The target is a VRR-NUC domain containing protein.

Target sequence: MAQTPEGKIKDGVKKVLKARGIWFYMPVAGPFSAHGIPDFVCIWDGKFLGIETKAKGKIGNLTPNQERVIKEINEHGGIAIVVDDPKTVEEFLNG

Starting binder sequence: SEDEPVSDEEYDRYRSELFRLLLKIQAAPGPSEEMLIAALEAMARGLGGDPGDDDDPEFFVVTPEQIQAARDLIEEILAEAS

The two are predicted to dock like this:
């Protein structure tokens, strides 16, 4: 079965995180999950880092729950980003 | 009951609740990186995951007792960070 566009981006992000030695966990999604938790949950620079992945060109396709969780992460001293390109994560980690 | 697997809906609810506790730890005064990692590991194990190596983590059967154990540990970490 061919890889989906978002799955391709997700695989690329995994490779970037592994190459940089970033601790991460991908929460398992269930059917009808609408809670908005990011696809990647990481610890970086002593902080919680959430990465939500989207297919290329689809960054604006956030659900209301995803938007809420991203805001909550940032408000609690963590970092949440939305990406449609693994290079965006690499550039972020480079500073 | 406590030995039976949680439903998909219950699993998603518990995941959201544990994640909210992690956010509280993040907001607490000066949590150590070790505390954050320990809390994330507790969440991952309680939800049947394998933290830090994700290629295709096997989905373990998750019971309410396992979830409660993870919650208790995360709440203990939150108390220490507070």
């Amino acid at each position: 079965m061919a890889q989906t566009p978002e799955g391709k981006i997700k695989d690329g992000v995994k490779k970037v995180l592994k190459a940089r030695g970033i601790w991460f966990y991908m929460p398992v999604a269930g059917p009808f999950s609408a809670h908005g938790i990011p696809d990647f949950v990481c610890i970086w620079d002593g902080k919680f880092l959430g990465i939500e992945t989207k297919a290329k060109g689809k960054i604006g396709n956030l659900t209301p729950n995803q938007e809420r969780v991203i805001k909550e992460i940032n408000e609690h001293g963590g970092i949440a980003i939305v990406v449609d390109d693994p290079k965006t994560v690499e550039e972020f980690l480079n500073g | 009951s406590e030995d039976e697997p949680v439903s998909d809906e219950e699993y998603d609810r518990y995941r959201s609740e544990l994640f909210r506790l992690l956010l509280k730890i993040q907001a607490a005064p000066g949590p150590s990186e070790e505390m954050l990692i320990a809390a994330l590991e507790a969440m991952a194990r309680g939800l049947g995951g394998d933290p830090g190596d994700d290629d295709d983590p096997e989905f373990f059967v998750v019971t309410p007792e396992q979830i409660q154990a993870a919650r208790d540990l995360i709440e203990e970490i939150l108390a220490e960070a507070s």

Every structure and every effect on binding described here is predicted by computation, not measured.

## Trial 1: Ile37 to Arg and Leu40 to Ile

When Ile37 to Arg and Leu40 to Ile are introduced into the binder's second helix, the predicted complex is much tighter. Arg37 keeps the old contact with target Ile43 and also reaches Trp23. Ile40 still lies against target Trp23, Val41 and Ile43, but exchanges Phe48 for Tyr25. Both side chains thus cover a largely hydrophobic patch, though their separate contributions are unresolved here. This variant becomes the template, the best design so far, on which further mutations are made.

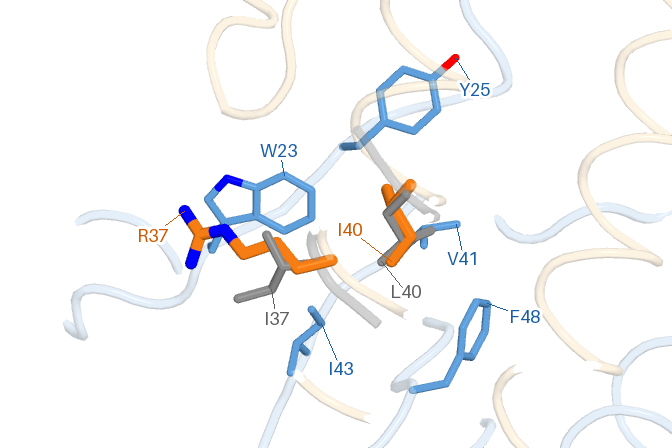
Ile37 to Arg and Leu40 to Ile, with old side chains in gray, new ones in orange, and target Trp23, Tyr25, Val41, Ile43 and Phe48 in blue. These views use one predicted model apiece and draw its polar contacts as dashes; only those that persist from model to model count as bonds in the text.

## Trial 2: Arg37 to Ile

With Arg37 returned to Ile, the predicted affinity falls sharply. Either residue touches target Trp23 and Ile43, but with Ile, binder Leu23 loses target Glu72 and His76. The reversal shows that Arg37 matters alongside Ile40, perhaps because its long, flexible side chain lies better against the tryptophan ring. The template keeps Arg37.

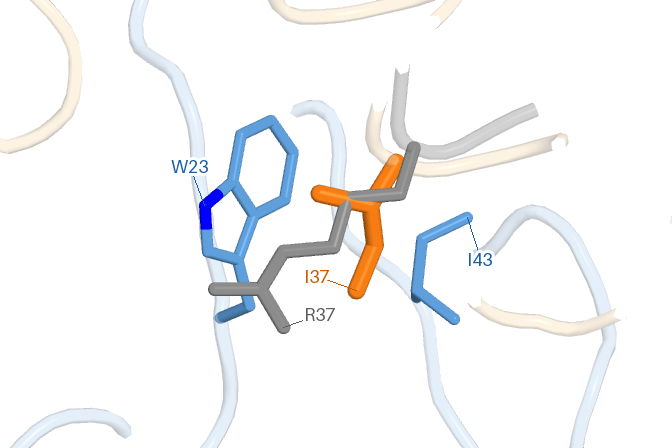
Arg37 to Ile beside target Trp23 and Ile43.

## Trial 3: Leu47 to Phe

The computed binding outcome for Leu47 to Phe, relative to the template, is a loss. Leu47, in the second helix, only grazes target Tyr25, and Phe only grazes Val28. The larger ring finds no substantial new surface, while binder Leu23 loses target Phe48, suggesting a small disturbance of the fit. Leu47 stays.

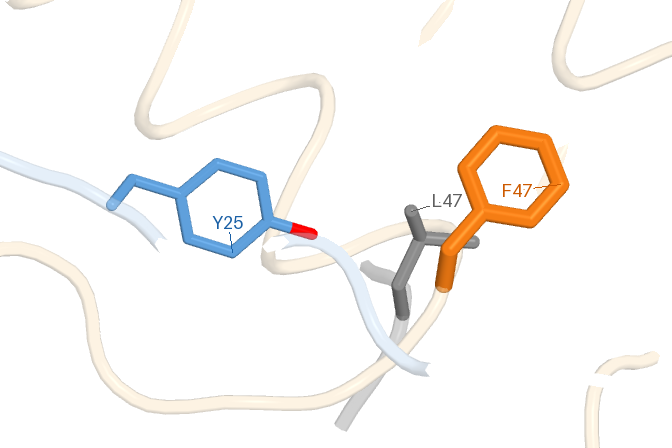
Leu47 to Phe near target Tyr25.

## Trial 4: Leu47 to Ile

The Leu47 to Ile variant, modelled in complex with the target, is seemingly a weaker binder. Ile brushes target Tyr25 and Val28, and the binder's loop gains hydrogen bonds to Tyr25 and Lys18, but binder Leu22 loses target Phe48. These contacts give no clear explanation, although isoleucine's branching near the backbone generally suits a helix less well. Leu47 is retained.

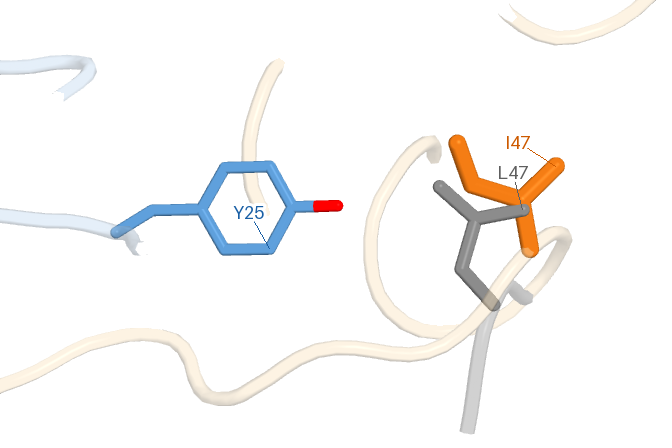
Leu47 to Ile near target Tyr25.

## Trial 5: Pro51 to Glu

With Pro51 to Glu, the binder likely ranks alongside the template in predicted affinity. This loop position packs against target Trp23 as either residue, and Glu adds a hydrogen bond to it through the backbone. Nearby, binder Gly48 hydrogen-bonds to target Tyr25 and binder Asp50 forms a salt bridge with target Lys14, while binder Asp12 loses target Ser33 and Ala34. Gains and losses may cancel, and the template is unchanged.

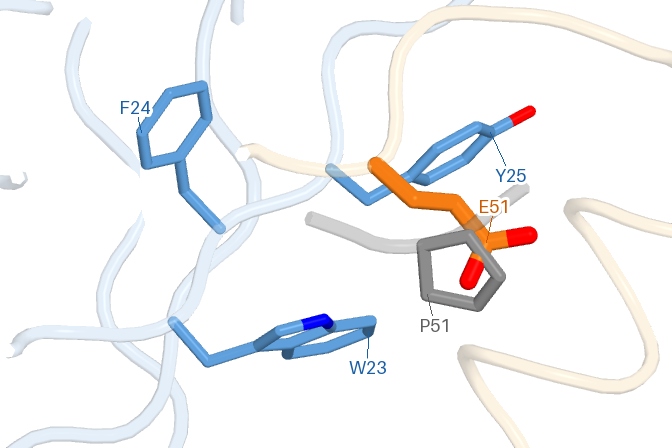
Pro51 to Glu with target Trp23, Phe24 and Tyr25.

## Trial 6: Phe19 to Leu and Arg37 to Val

When Phe19 to Leu and Arg37 to Val are introduced, the modelled complex is much weaker. Phe19, in the first helix, spans target Ile37, Pro38, Phe48, Val69 and Ile73, whereas Leu reaches only Phe48 and Ile73. Val37 still touches target Trp23 and Ile43, but the binder shifts, bringing its Arg15 near the like charge of target Arg68. Losing the ring is plausibly costly, yet replacing Arg37 was already enough for a large drop in trial 2. Neither mutation is kept.

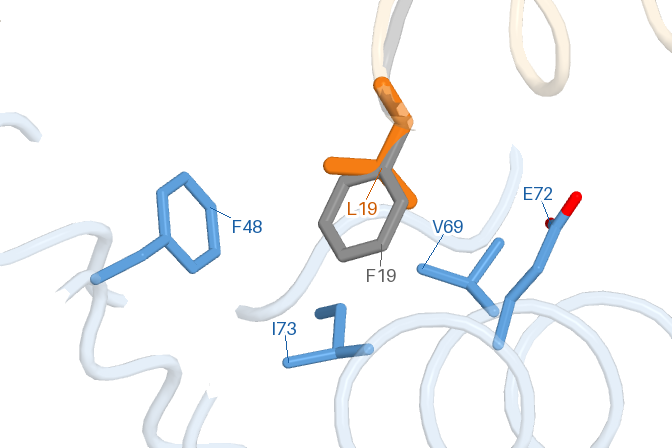
Phe19 to Leu with target Phe48, Val69, Glu72 and Ile73, the old binder laid onto the new pose.

## Trial 7: Arg15 to Glu and Phe60 to Asp

With Arg15 to Glu and Phe60 to Asp, the predicted affinity falls. Arg15, in the first helix, hydrogen-bonds to the backbone of target Pro27 and Phe32; Glu cannot donate such bonds and rests against target Ile37 instead. Binder Leu22 and Leu23 also lose target Phe48. Loop position 60 has no lasting target contact as either residue, but could act through the binder's own fold, so the cause remains open. The template stands.

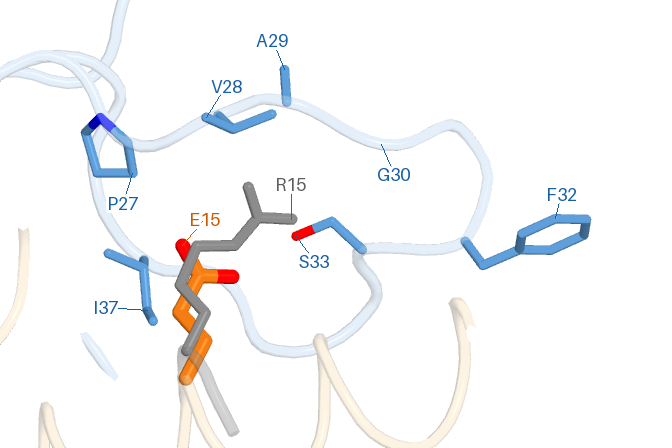
Arg15 to Glu near target Pro27, Val28, Phe32 and Ile37.

## Trial 8: Arg15 to Met and Gln26 to Phe

The computed binding outcome for Arg15 to Met with Gln26 to Phe is a wash. Met15 gives up the backbone hydrogen bonds and packs against target Pro27, His35 and Ile37. In the same helix, Phe26 loses glutamine's hydrogen bond to the backbone of target Phe48 and lies against Ile43, Lys47 and Phe48. The binder shifts, and nonpolar packing seems roughly to replace the polar contacts. The pair is not carried forward.

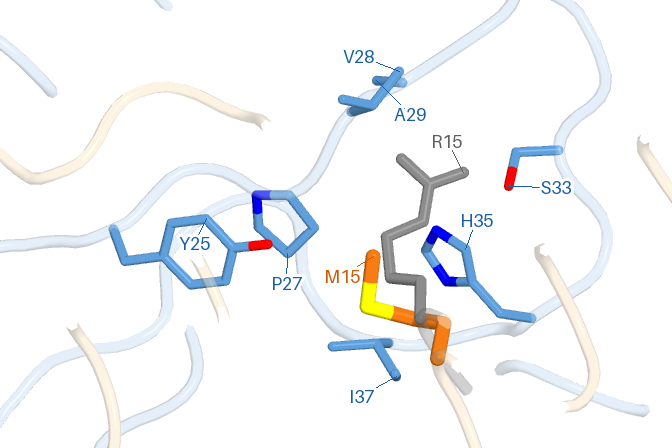
Arg15 to Met near target Pro27, His35 and Ile37.

## Trial 9: Pro51 to Leu

The Pro51 to Leu variant, modelled with the target, is seemingly a stronger binder. Leu51 keeps target Trp23 and extends to Tyr25. The Gly48 and Asp50 interactions seen with Glu51 return, and binder Asp50 also makes a backbone hydrogen bond with target Met26. Since Glu brought no gain, merely removing proline appears insufficient; a nonpolar side chain spanning both aromatic rings probably helps seat the loop. This variant becomes the template.

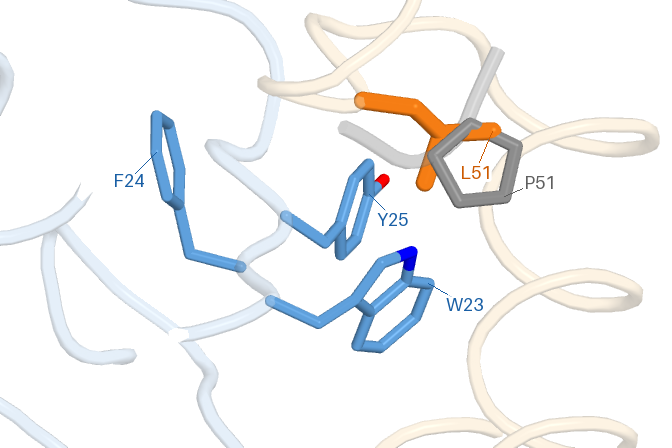
Pro51 to Leu with target Trp23, Phe24 and Tyr25.

## Trial 10: Arg15 to Asp and Leu22 to Tyr

With Arg15 to Asp and Leu22 to Tyr, the binder likely ranks below the template in predicted affinity. Here Arg15 hydrogen-bonds to the backbone of target Val28 and touches Ile37, while the shorter Asp meets only His35. Tyr22 contacts target Phe48 as Leu did, but binder Leu23 and Gln26 lose interactions with that residue. The bulkier ring may crowd the site, though either mutation could be responsible. Both are dropped.

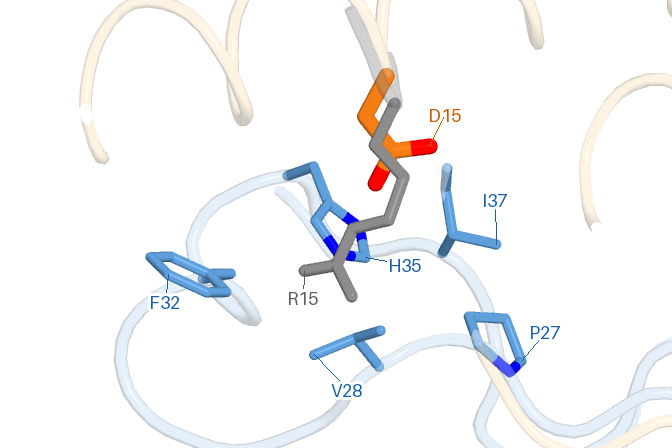
Arg15 to Asp near target Val28, His35 and Ile37.

## Trial 11: Arg15 to Glu and Gln26 to Asn

When Arg15 to Glu and Gln26 to Asn are introduced, the predicted complex is tighter. Glu15 keeps the contact with target Ile37 but loses the hydrogen bond to Val28. Asn26 gives up packing against target Gly77 and Gly78, retains the bond to the backbone of Phe48 and adds one to that of His76. The shorter amide seems well placed to bridge these segments, but neither mutation is tested alone, and Glu15 was part of a losing pair in trial 7. Both enter the template.

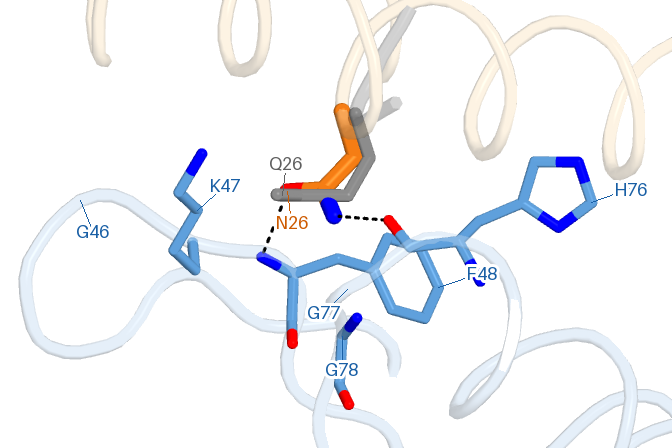
Gln26 to Asn with target Phe48, His76, Gly77 and Gly78.

## Trial 12: Leu47 to Arg and Asp56 to Glu

With Leu47 to Arg and Asp56 to Glu, the computed affinity falls steeply. Where Leu47 skims target Tyr25 and Val28, Arg hydrogen-bonds to Tyr25 and touches Pro27, while binder Tyr11 loses target Val28. Loop position 56 holds no steady contact before or after. A charge in these mostly nonpolar surroundings is the likelier cause, though it is not isolated. The template is unchanged.

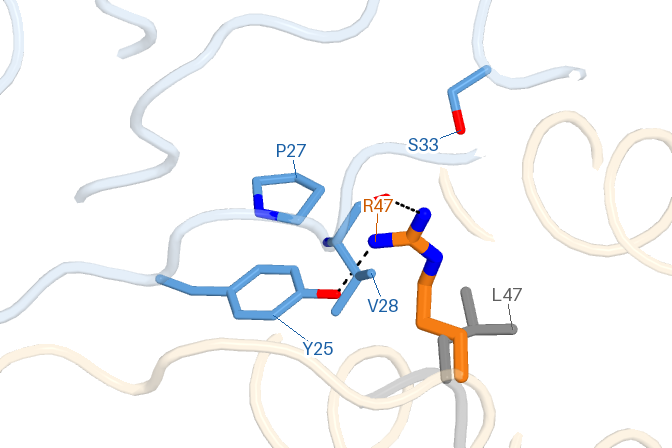
Leu47 to Arg near target Tyr25, Pro27 and Val28.

## Trial 13: Ser16 to Leu and Leu47 to Arg

The predicted binding outcome for Ser16 to Leu with Leu47 to Arg is a large loss. Leu16, in the first helix, packs against target Ile37, which Ser hardly reached. Arg47 now lies against target Val28, and binder Gly48 loses its hydrogen bond to target Tyr25. Arg47 recurs in both of these poor pairs, strengthening the suspicion against it. Neither mutation is adopted.

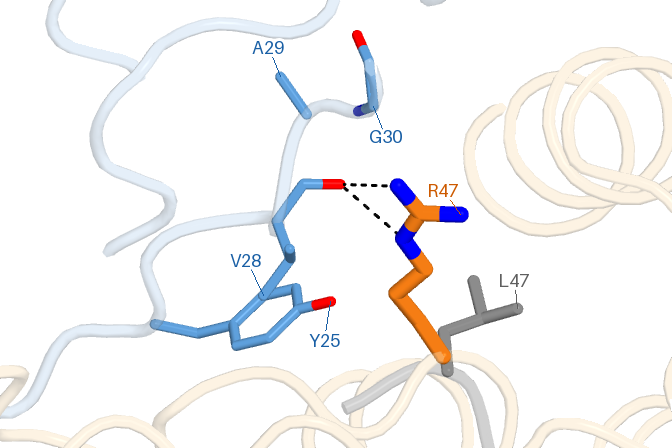
Leu47 to Arg near target Tyr25 and Val28.

## Trial 14: Leu36 to Pro and Glu41 to Asp

The variant with Leu36 to Pro and Glu41 to Asp is seemingly a much weaker binder in the modelled complex. Leu36 packs against target Ile43, Lys47 and Phe48, whereas Pro maintains no contact. The binder shifts, and position 41 leaves target Trp23 for Trp44, Asp45 and Gly46. Proline lacks the backbone hydrogen that a helix needs, so it may distort the second helix as well as remove packing, although Asp41 could contribute. The template stands.

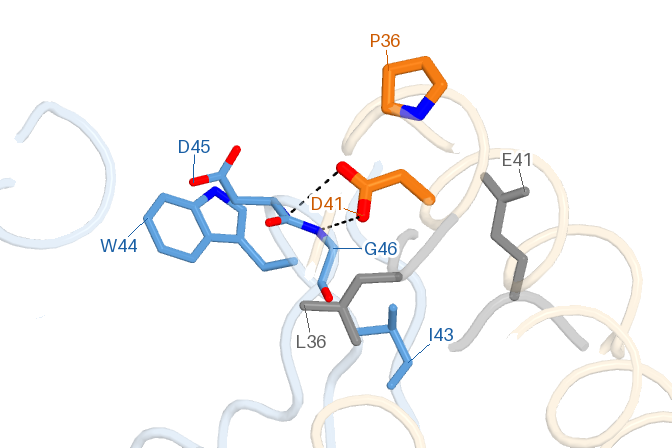
Leu36 to Pro and Glu41 to Asp with target Ile43, Trp44, Asp45 and Gly46, the old binder laid onto the new pose.

## Trial 15: Glu33 to Trp and Gly52 to Trp

With Glu33 to Trp and Gly52 to Trp, the binder likely ranks far below the template in predicted affinity. Trp33, in the second helix, keeps target Ile43 but loses Gly46. In the loop, Trp52 packs against target Trp23 and Phe24 but lacks glycine's backbone hydrogen bond with Phe24. Glycine may permit a close approach that a large ring prevents, though the two effects cannot be separated. Both mutations are discarded.

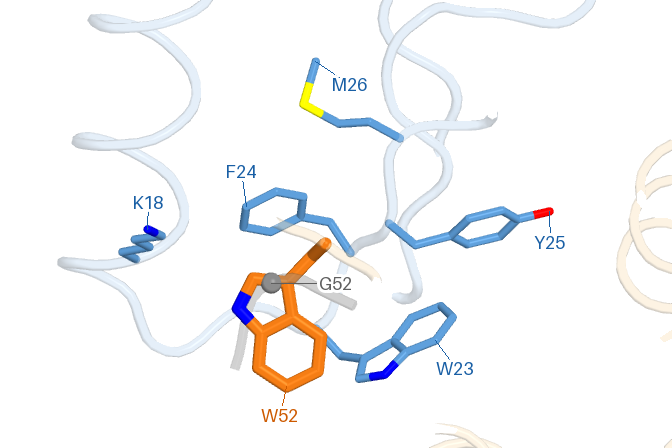
Gly52 to Trp near target Trp23 and Phe24.

## Trial 16: Asp53 to Pro

When Asp53 to Pro is introduced, predicted binding is essentially no different. This loop residue exchanges packing against target Trp23 for Lys18 and Gly21, apparently an even trade. The template keeps Asp53.

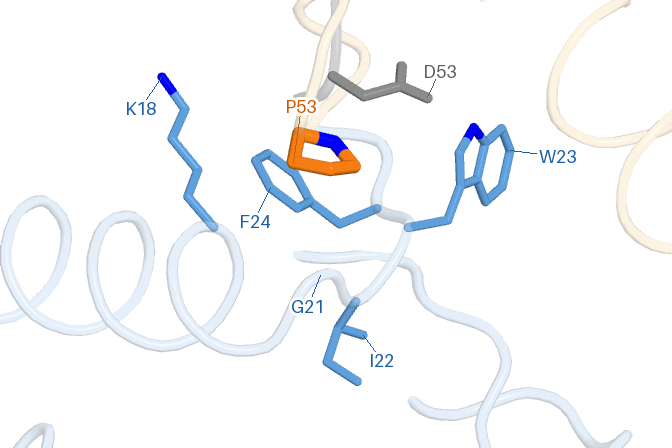
Asp53 to Pro with target Lys18, Gly21 and Trp23.

## Trial 17: Tyr11 to Glu

With Tyr11 to Glu, the computed affinity falls. Tyr11, in the first helix, rests against target Val28, while Glu makes no lasting contact. No other contact change is apparent, so the loss probably reflects the missing nonpolar cover for the valine. Tyr11 stays.

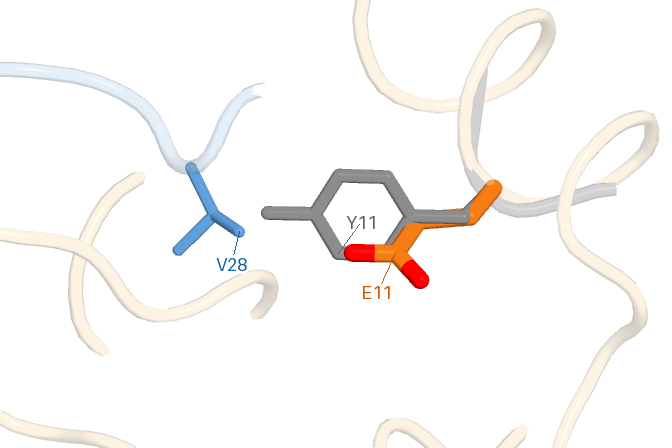
Tyr11 to Glu beside target Val28.

## Trial 18: Ser16 to Leu and Val61 to Asn

The predicted binding outcome for Ser16 to Leu with Val61 to Asn is a wash. Leu16 turns serine's glancing contact with target His35 into packing, and loop position 61 has no steady contact either way. Leu16 thus seems tolerated, which points further to Arg47 in trial 13. The template is unchanged.

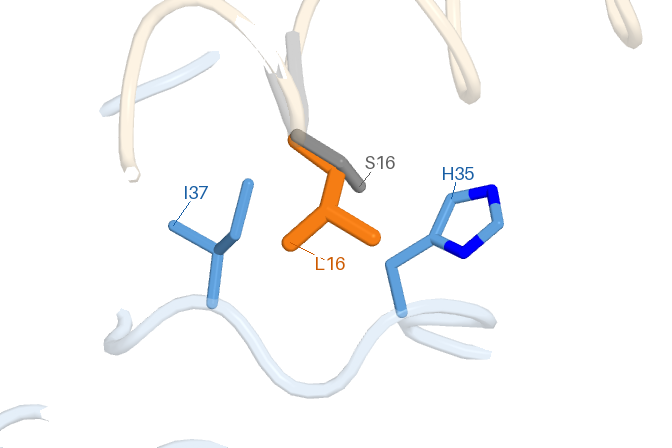
Ser16 to Leu near target His35 and Ile37.

## The resulting design

The best design is the template from trial 11, carrying Arg15 to Glu, Gln26 to Asn, Ile37 to Arg, Leu40 to Ile and Pro51 to Leu. It is predicted to bind far better than the starting design, with a confidently modelled interface.

Final binder sequence: SEDEPVSDEEYDRYESELFRLLLKINAAPGPSEEMLRAAIEAMARGLGGDLGDDDDPEFFVVTPEQIQAARDLIEEILAEAS

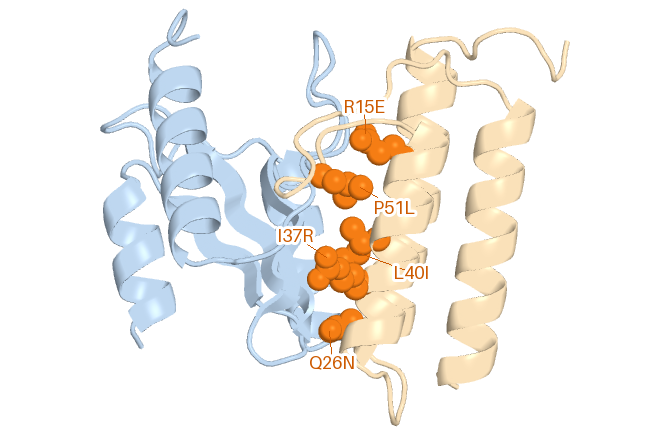
The whole final complex, with the target in pale blue, the binder in pale orange and side chains that differ from the start as orange spheres.

## What the target wants

The predictions favor broad nonpolar coverage edged with backbone hydrogen bonds. On the binder's first helix, Phe19 and Leu23 cover the surface around target Phe48 and Ile73, and Tyr11 covers target Val28. A small amide at binder position 26 bonds to the backbone of target Phe48 and His76, although its predicted benefit is seen only together with Glu15.

On the second helix and the following loop, the predictions favor binder Leu36, Arg37, Ile40 and Leu51 over the surface formed by target Trp23, Tyr25, Val41 and Ile43, with the most direct evidence for Arg37 and Leu51. Leu is the best residue tried at binder position 47, despite its faint contact. Binder Asp50 and Gly52 pair with the target backbone at Met26 and Phe24, and Asp50 also meets target Lys14.

The predictions disfavor Ile at binder position 37, Glu at 11, and Phe, Ile or probably Arg at 47. Paired mutations also suggest avoiding a smaller side chain at 19, proline at 36 and bulk at 52. Binder positions 16 and 53 appear more forgiving, and an added contact alone does not ensure better predicted binding.